Substitutions in a nanobody designed against a HigA antitoxin

The starting design is a 113-residue nanobody modelled against a HigA family addiction module antidote protein from Rouxiella badensis. All structures and binding effects described here come from computation, not experiment. Residues are numbered sequentially along each chain, not by an antibody scheme.

Target: MYPFEPPHPGEIIAAAMAELNIGVRQLATAMEVSPSAVSRLLSRKRDVSPELALRLSRVLGSSAETWLKMQIYFNLHEAAKNVDVSRLEPVKARSYDEIKRPFGPRALQ

Starting design: EVQLVESGGGVVQPGGSLRLSCVASRIDIRFSFMAWYRQTPGNQRDWLATITLFGLTKYADSVKGRFTVSRDNAKNTVYLQMNSLRPEDTALYYCRDELEGYWGQGTLVTVSS

Folding the sequences together gives this model.
């Protein structure tokens, strides 16, 4: 399903720290969070929340939305390993086109 | 709208090298997962390599050590350097923005003697 295994956002944070030559305490100070919060992100023991995404975007760049998309992408990939939906069927209605409106990838623009 | 344009494909002998380019517009590649895939007729697209934020790279085992993904942020361009090419590397090569799900149109690589 997902042949590429995406990194947890913690791995991306670690890459940023290496590029900037900063440690856990320095990043935690910049984000105004505890060093433990940073360590847990780095060890995959904590997900990026909307609050953390806002702080990360300010301190490391990108956007809060992108940090959250990274987390969503990782979470879906992990869930797909254990969640089998092949036997599930759409709820019987008229059709997908008849019930899906107006949301789509570009409808939010 | 995001547009991804691959180029650099061609015909090369076994053992040869090629460098593919993917020029992106309307996204900043520094802040996305930019990936390379390839496809042979009748098969699914196979993931090859990804370059993510801050230069973190990942590779499929089948190409590790032979292919290198890189980028030029000033040109908003992602590259795939392909070395030690084999006939089984013959495929249509695609660039993808993994976070947004956009695909390029592909560039053909043929490895034959």
């Amino acid at each position: 399903m997902y042949p590429f295994e995406p990194p947890h956002p913690g791995e991306i944070i670690a890459a940023a720290m290496a590029e900037l030559n900063i440690g856990v305490r320095q990043l935690a100070t910049a984000m105004e969070v505890s060093p433990s919060a940073v360590s847990r992100l780095l060890s995959r023991k904590r997900d990026v929340s909307p609050e953390l995404a806002l702080r990360l975007s300010r301190v490391l760049g990108s956007s809060a939305e992108t940090w959250l998309k990274m987390q969503i992408y990782f979470n879906l990939h992990e869930a797909a390993k254990n969640v089998d939906v092949s036997r599930l069927e759409p709820v019987k209605a008229r059709s997908y086109d008849e019930i899906k409106r107006p949301f789509g990838p570009r409808a939010l623009q | 709208e995001v547009q991804l344009v691959e180029s650099g494909g061609g015909v090369v002998q076994p053992g040869g090298s090629l460098r593919l380019s993917c020029v992106a517009s309307r996204i900043d590649i520094r802040f996305s997962f930019m990936a390379w895939y390839r496809q042979t007729p009748g098969n699914q697209r196979d993931w090859l390599a990804t370059i993510t934020l801050f230069g973190l790279t990942k590779y499929a085992d089948s190409v590790k050590g032979r292919f290198t993904v890189s980028r030029d942020n000033a040109k908003n361009t992602v590259y795939l350097q392909m070395n030690s090419l084999r006939p089984e590397d013959t495929a249509l090569y695609y660039c993808r923005d993994e976070l947004e799900g956009y695909w390029g149109q592909g560039t053909l690589v043929t490895v034959s003697s």

The binder's CDR2 lies against the target's helices, with T52, L53 and F54 all touching target I12. Binder W47 and T50 meet target F4 in the N-terminal loop, while F33 of CDR1 and L99 of CDR3 rest on target M70 and Y73. Salt bridges join binder K58 to target E11 and binder E100 to target K69.

Problem: What does F54V in the binder's CDR2 do?

Solution: It brings a large predicted loss. F54 packs against target I12, A15, A16, L60 and W67, whereas the mutant cannot be placed with confidence. Valine is hydrophobic too, but probably too short to fill this patch.

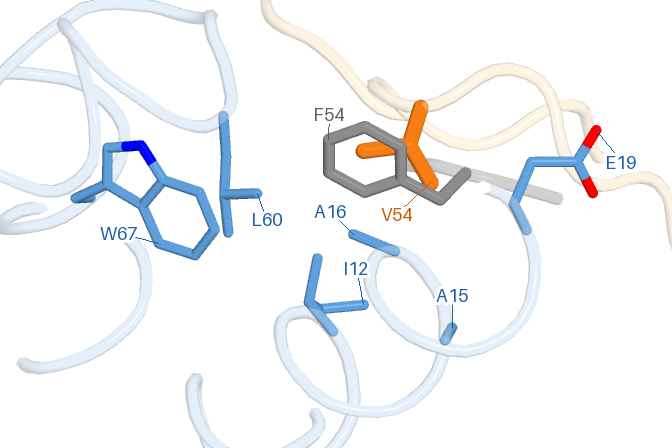
F54V near target I12, A15, A16, L60 and W67, with the old side chain gray, the new one orange and target residues blue. The close-ups each come from a single predicted structure, whose polar contacts are dashed; the discussion ignores those that don't recur across predictions.

Problem: How do F33S and F54Y fare together?

Solution: The mutant is predicted to bind far more weakly. No reliable pose remains. Serine removes the ring that covers target P7, M70 and Y73, and tyrosine brings a hydroxyl to the nonpolar patch around target L60 and W67. Either could be responsible.

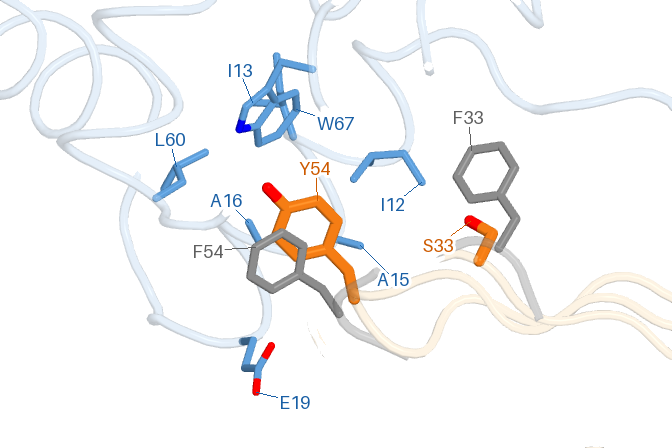
F33S and F54Y laid onto the earlier pose, with target I12, A16, L60 and W67.

Problem: What follows from E100Y in CDR3?

Solution: Predicted binding is reduced. Neutral tyrosine cannot reproduce the salt bridge from E100 to target K69, which may be why the mutant's placement is uncertain.

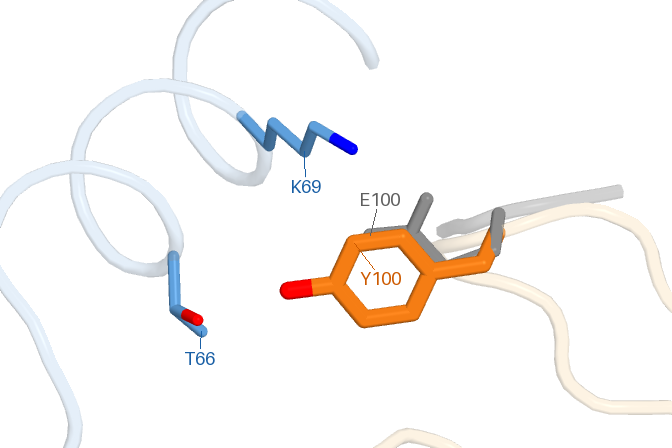
E100Y beside target T66 and K69.

Problem: What is the effect of F54R?

Solution: It is predicted to be strongly deleterious. The model finds no dependable binding mode. Arginine has the length that valine lacks, but burying its charge among target I12, L60 and W67 is likely to be costly.

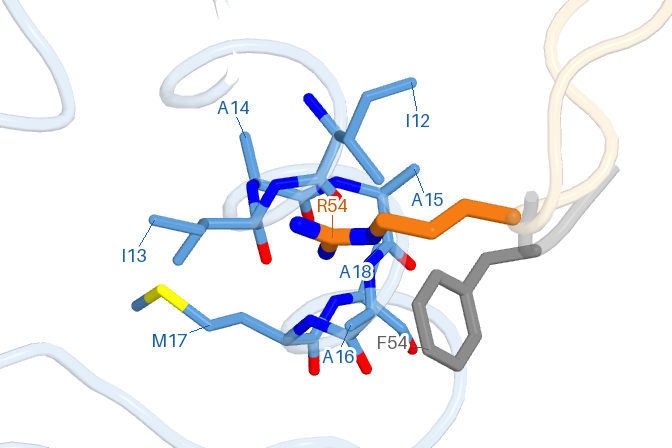
F54R laid onto the earlier pose, with target I12, A15 and A16.

Problem: What happens with L53E and L56Y, both in CDR2?

Solution: Predicted binding is greatly reduced. L53 lies on target I12 and M70, and L56 on target P7 and E11, but the mutant has no trustworthy pose. A charge at the first site or a bulky ring at the second could explain this.

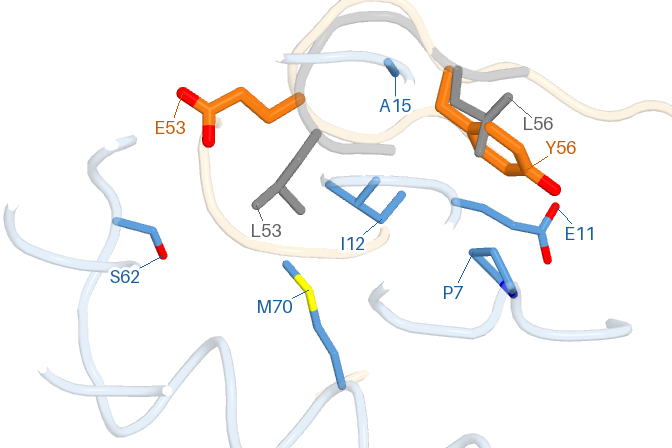
L53E and L56Y with target P7, E11, I12 and M70.

Problem: How does L56E compare with the best design so far?

Solution: The predicted loss is large. A carboxylate replaces the leucine beside target P7 and E11, and the pose becomes uncertain. Repulsion from E11 and lost nonpolar packing are both plausible causes.

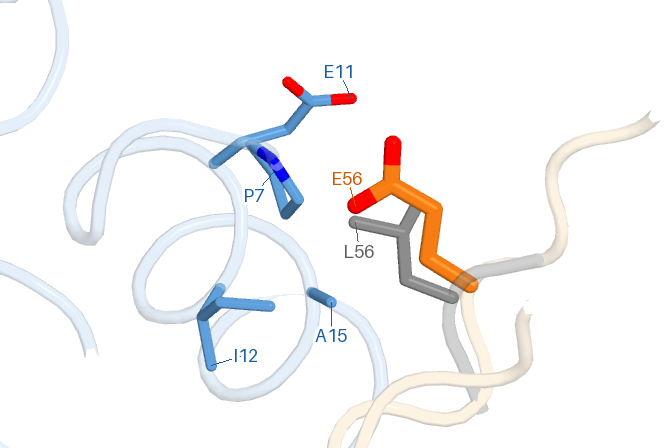
L56E laid onto the earlier pose, with target P7 and E11.

Problem: What does L53Q do?

Solution: This mutant is predicted to bind much more weakly. It yields no convincing complex. Glutamine is uncharged, so polarity alone may be a poor match for target I12 and M70.

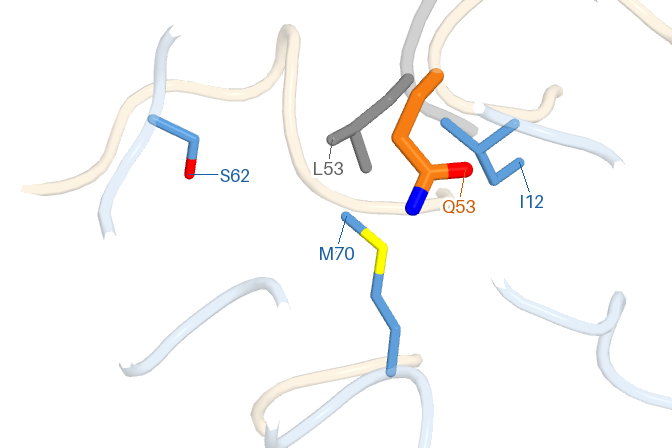
L53Q with target I12, S62 and M70.

Problem: What about L56K?

Solution: Predicted binding is sharply reduced. Lysine could in principle pair with target E11, yet no reliable pose emerges. Since both charges do badly here, the position probably needs nonpolar packing.

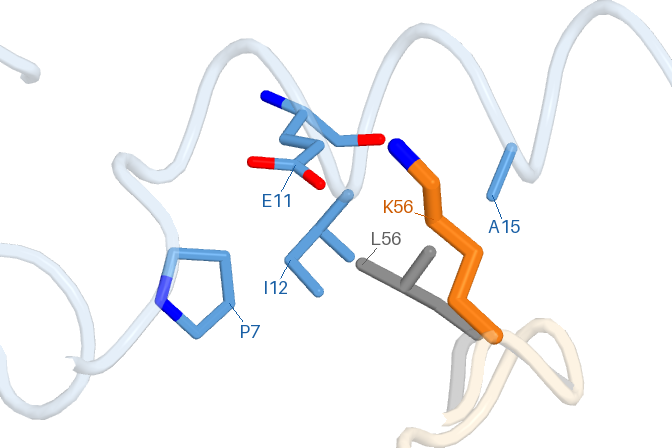
L56K laid onto the earlier pose, with target P7 and E11.

Problem: How does L53P fare?

Solution: It gives a predicted gain and becomes the best design so far. Proline keeps the leucine's contacts with target I12 and M70. Binder T52 gains contact with target P7, while binder K58 loses its salt bridge to target E11. These shifts do not clearly explain the gain, but proline may steady CDR2 while keeping the site nonpolar.

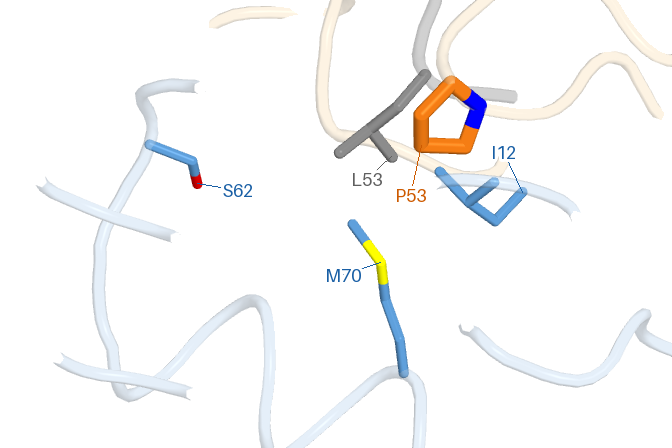
L53P with target I12, S62 and M70.

Problem: What do F33Y and L99E do when added to L53P?

Solution: Predicted binding is essentially unchanged, and neither is kept. In the L53P design, F33 touches target F4, P6, P7, M70 and Y73, whereas the mutant's Y33 meets only target Y2 and F4. E99 gives up the leucine's packing on target M70 and Y73, merely grazing Y2, K69 and Y73. Binder E98 also shifts its packing from target Y73 to Y2. The new contacts may compensate for the old.

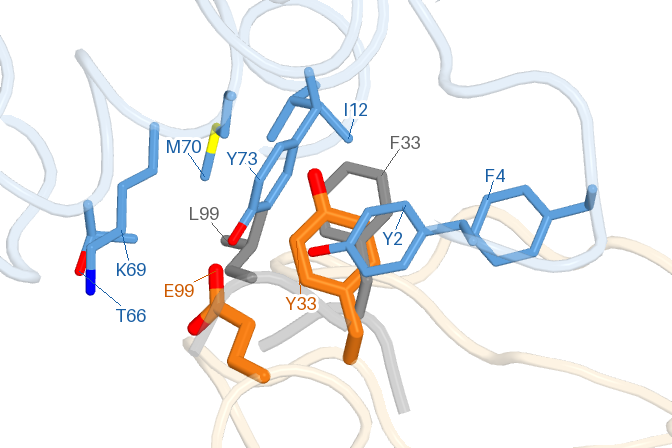
F33Y and L99E with target Y2, F4, K69, M70 and Y73.

Problem: What is the effect of L56I?

Solution: It is predicted to be neutral and is not carried forward. Isoleucine keeps the contact with target E11 and adds I12 and A15, while binder L99 loses touch with target M70. A similarly sized aliphatic side chain seems to serve equally well.

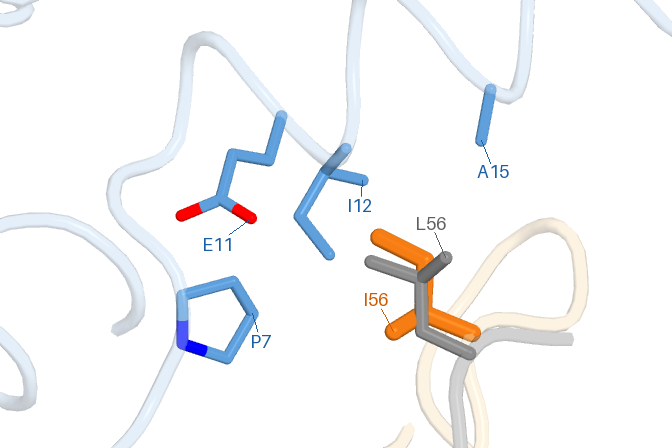
L56I with target P7, E11, I12 and A15.

Problem: How do L56F and L99F fare as a pair?

Solution: They bring a large predicted loss. The leucines pack on target E11 and on target M70 and Y73, respectively, and with rings in their place the pose is unreliable. Crowding is plausible, but cannot be assigned to either site.

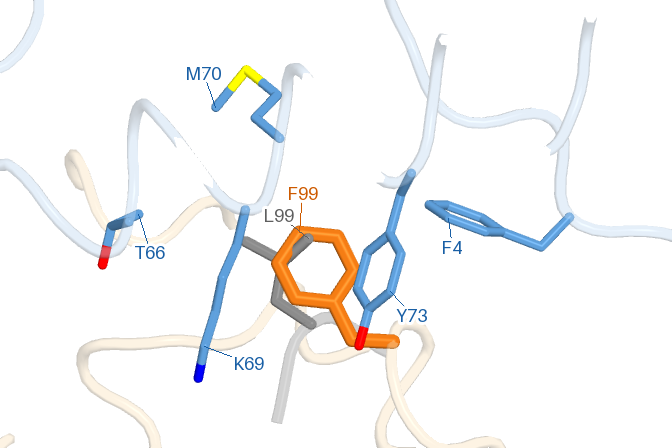
L99F with target K69, M70 and Y73.

Problem: What follows from T52N in CDR2?

Solution: It is predicted to be highly deleterious. T52 rests on target P7 in the best design so far, whereas the mutant is not confidently docked. Asparagine lacks threonine's methyl group and branching, which may matter for packing or loop shape.

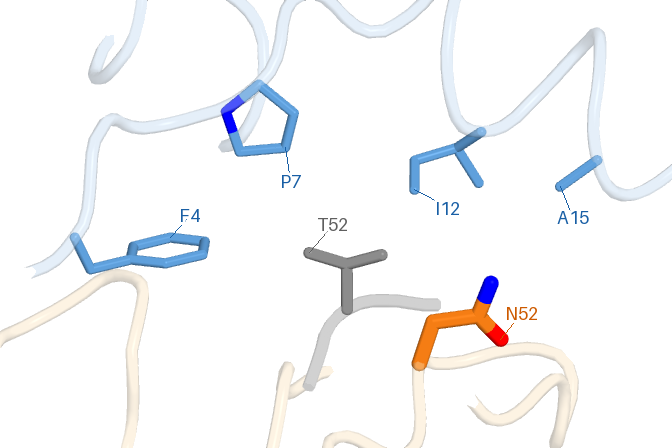
T52N with target F4, P7, I12 and A15.

Problem: What does P53V do?

Solution: The mutant is predicted to bind more weakly. Valine still touches target I12 and M70, but its neighbours shift. Binder F31, T52 and F54 lose target G61, P7 and A15, respectively, while binder F33 gains target I12, F54 gains target L60 and K58 regains its salt bridge. This mixed exchange explains little, although the result fits a role for proline's backbone constraint.

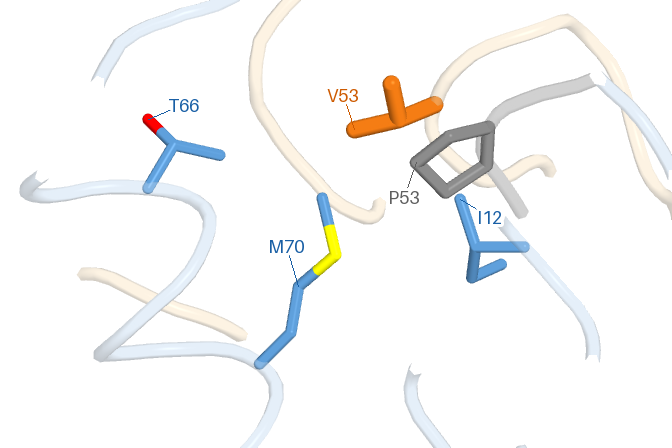
P53V with target I12, T66 and M70.

Problem: How does F33Y fare without L99E?

Solution: Predicted binding is improved, and F33Y joins L53P in the best design so far. Tyrosine keeps the ring on target P7, M70 and Y73 but loses F4 and P6. No new hydrogen bond appears, so the contacts leave the gain unexplained. The comparison suggests that L99E cancelled the benefit in the earlier pair.

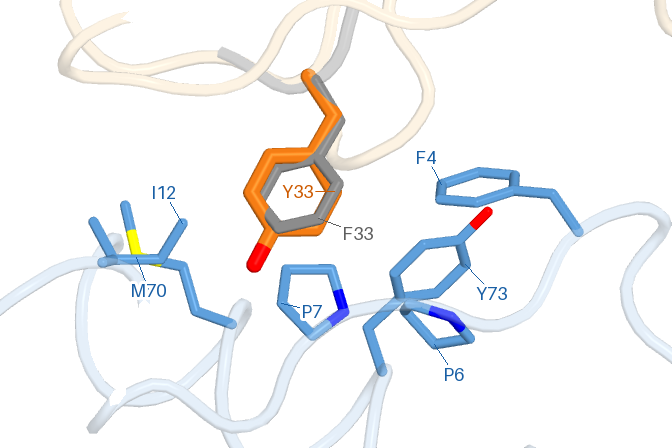
F33Y with target F4, P6, P7, M70 and Y73.

Problem: What happens with Y33P?

Solution: There is a large predicted loss. The ring spanning target P7, M70 and Y73 is gone, and no dependable pose is found. Proline probably cannot cover that surface and may also distort CDR1.

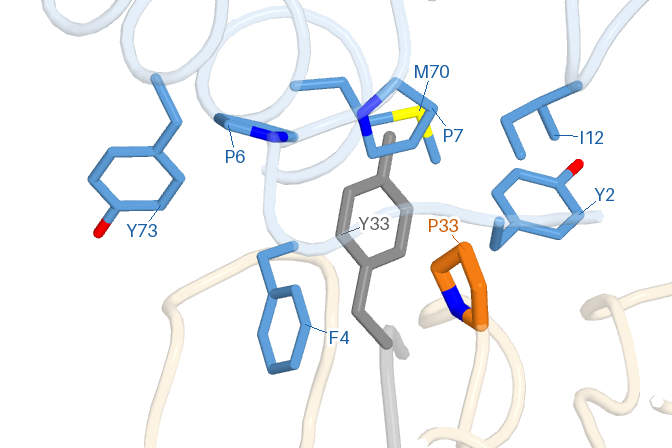
Y33P with target P7, M70 and Y73.

Problem: What do F31E in CDR1 and G55N in CDR2 do together?

Solution: The mutant is predicted to bind more tightly, and both substitutions are kept. F31 only packs on target G61 and S62, whereas E31 stays against S62 and hydrogen bonds to target S62 and T66. G55 has no persistent contact, but N55 hydrogen bonds to target E19.

Elsewhere, binder D46 and F54 gain target M1 and S62, respectively, and K58 recovers its bridge to target E11. Binder Y37, P53 and L56 lose target P3, I12 and A15, respectively. Matching polar side chains to polar partners probably helps, though neither substitution can be credited alone.

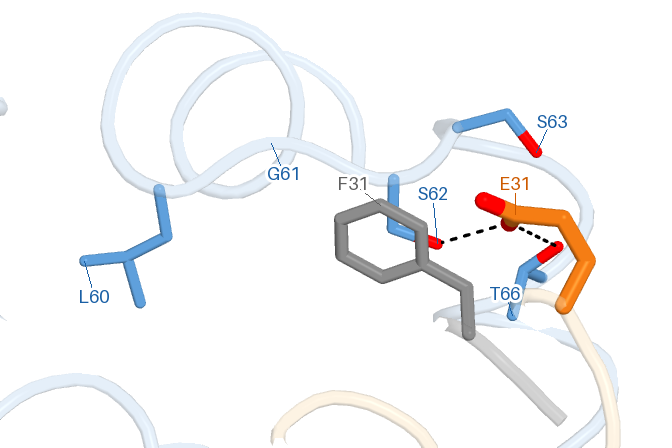
F31E with target G61, S62 and T66.

Problem: What is the effect of T50D in CDR2?

Solution: Predicted binding is much reduced. Aspartate still touches target F4, but puts a charge against a nonpolar ring, a likely penalty. Binder K58 trades its salt bridge with target E11 for a hydrogen bond to the backbone of target E5, and binder L99 loses target M70.

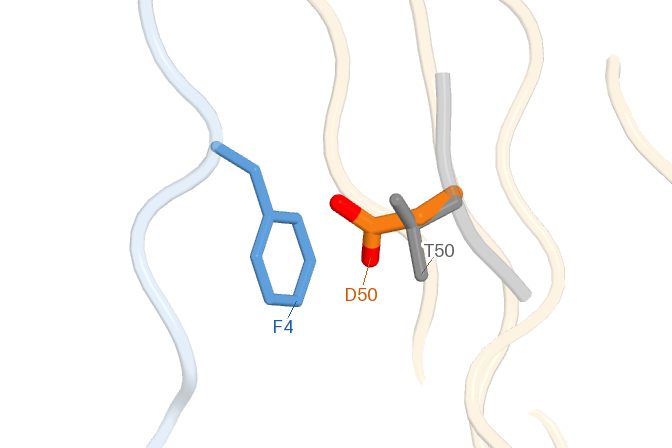
T50D beside target F4.

The best design overall carries F31E, F33Y, L53P and G55N. It has a confidently modelled interface and is predicted to bind far more tightly than the start.

Final design: EVQLVESGGGVVQPGGSLRLSCVASRIDIRESYMAWYRQTPGNQRDWLATITPFNLTKYADSVKGRFTVSRDNAKNTVYLQMNSLRPEDTALYYCRDELEGYWGQGTLVTVSS

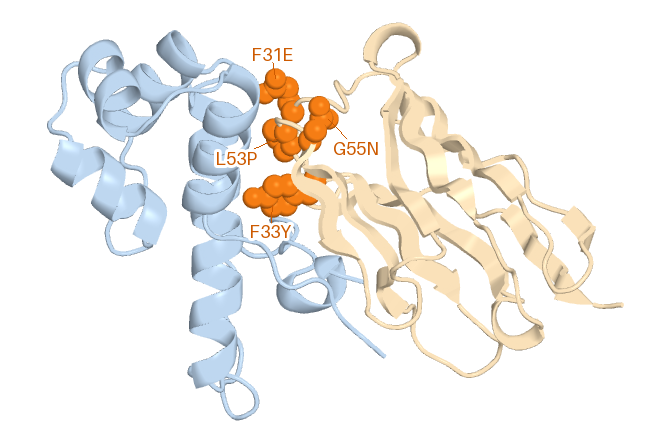
The final complex, with the target pale blue, the binder pale orange and side chains that differ from the start as orange spheres.

For this target, the predictions favor a largely nonpolar centre. Binder position 54 prefers phenylalanine against target I12, A15, A16, L60 and W67. Position 33 prefers an aromatic ring, tyrosine over phenylalanine, across target P7, M70 and Y73. Proline does best at 53, leucine or isoleucine suits 56, and threonine is favored at 50 and 52. Binder L99 stays on target M70 and Y73, and framework W47 lies along target Y2, P3 and F4.

Around this centre, the predictions favor matched polar partners: binder E31 with target S62 and T66, N55 with target E19, K58 with target E11, E98 with target Y73 and E100 with target K69. They argue against charges at binder positions 50, 54 and 56, polar side chains at 53, shrinking the rings at 33 or 54, and giving up the acid at 100.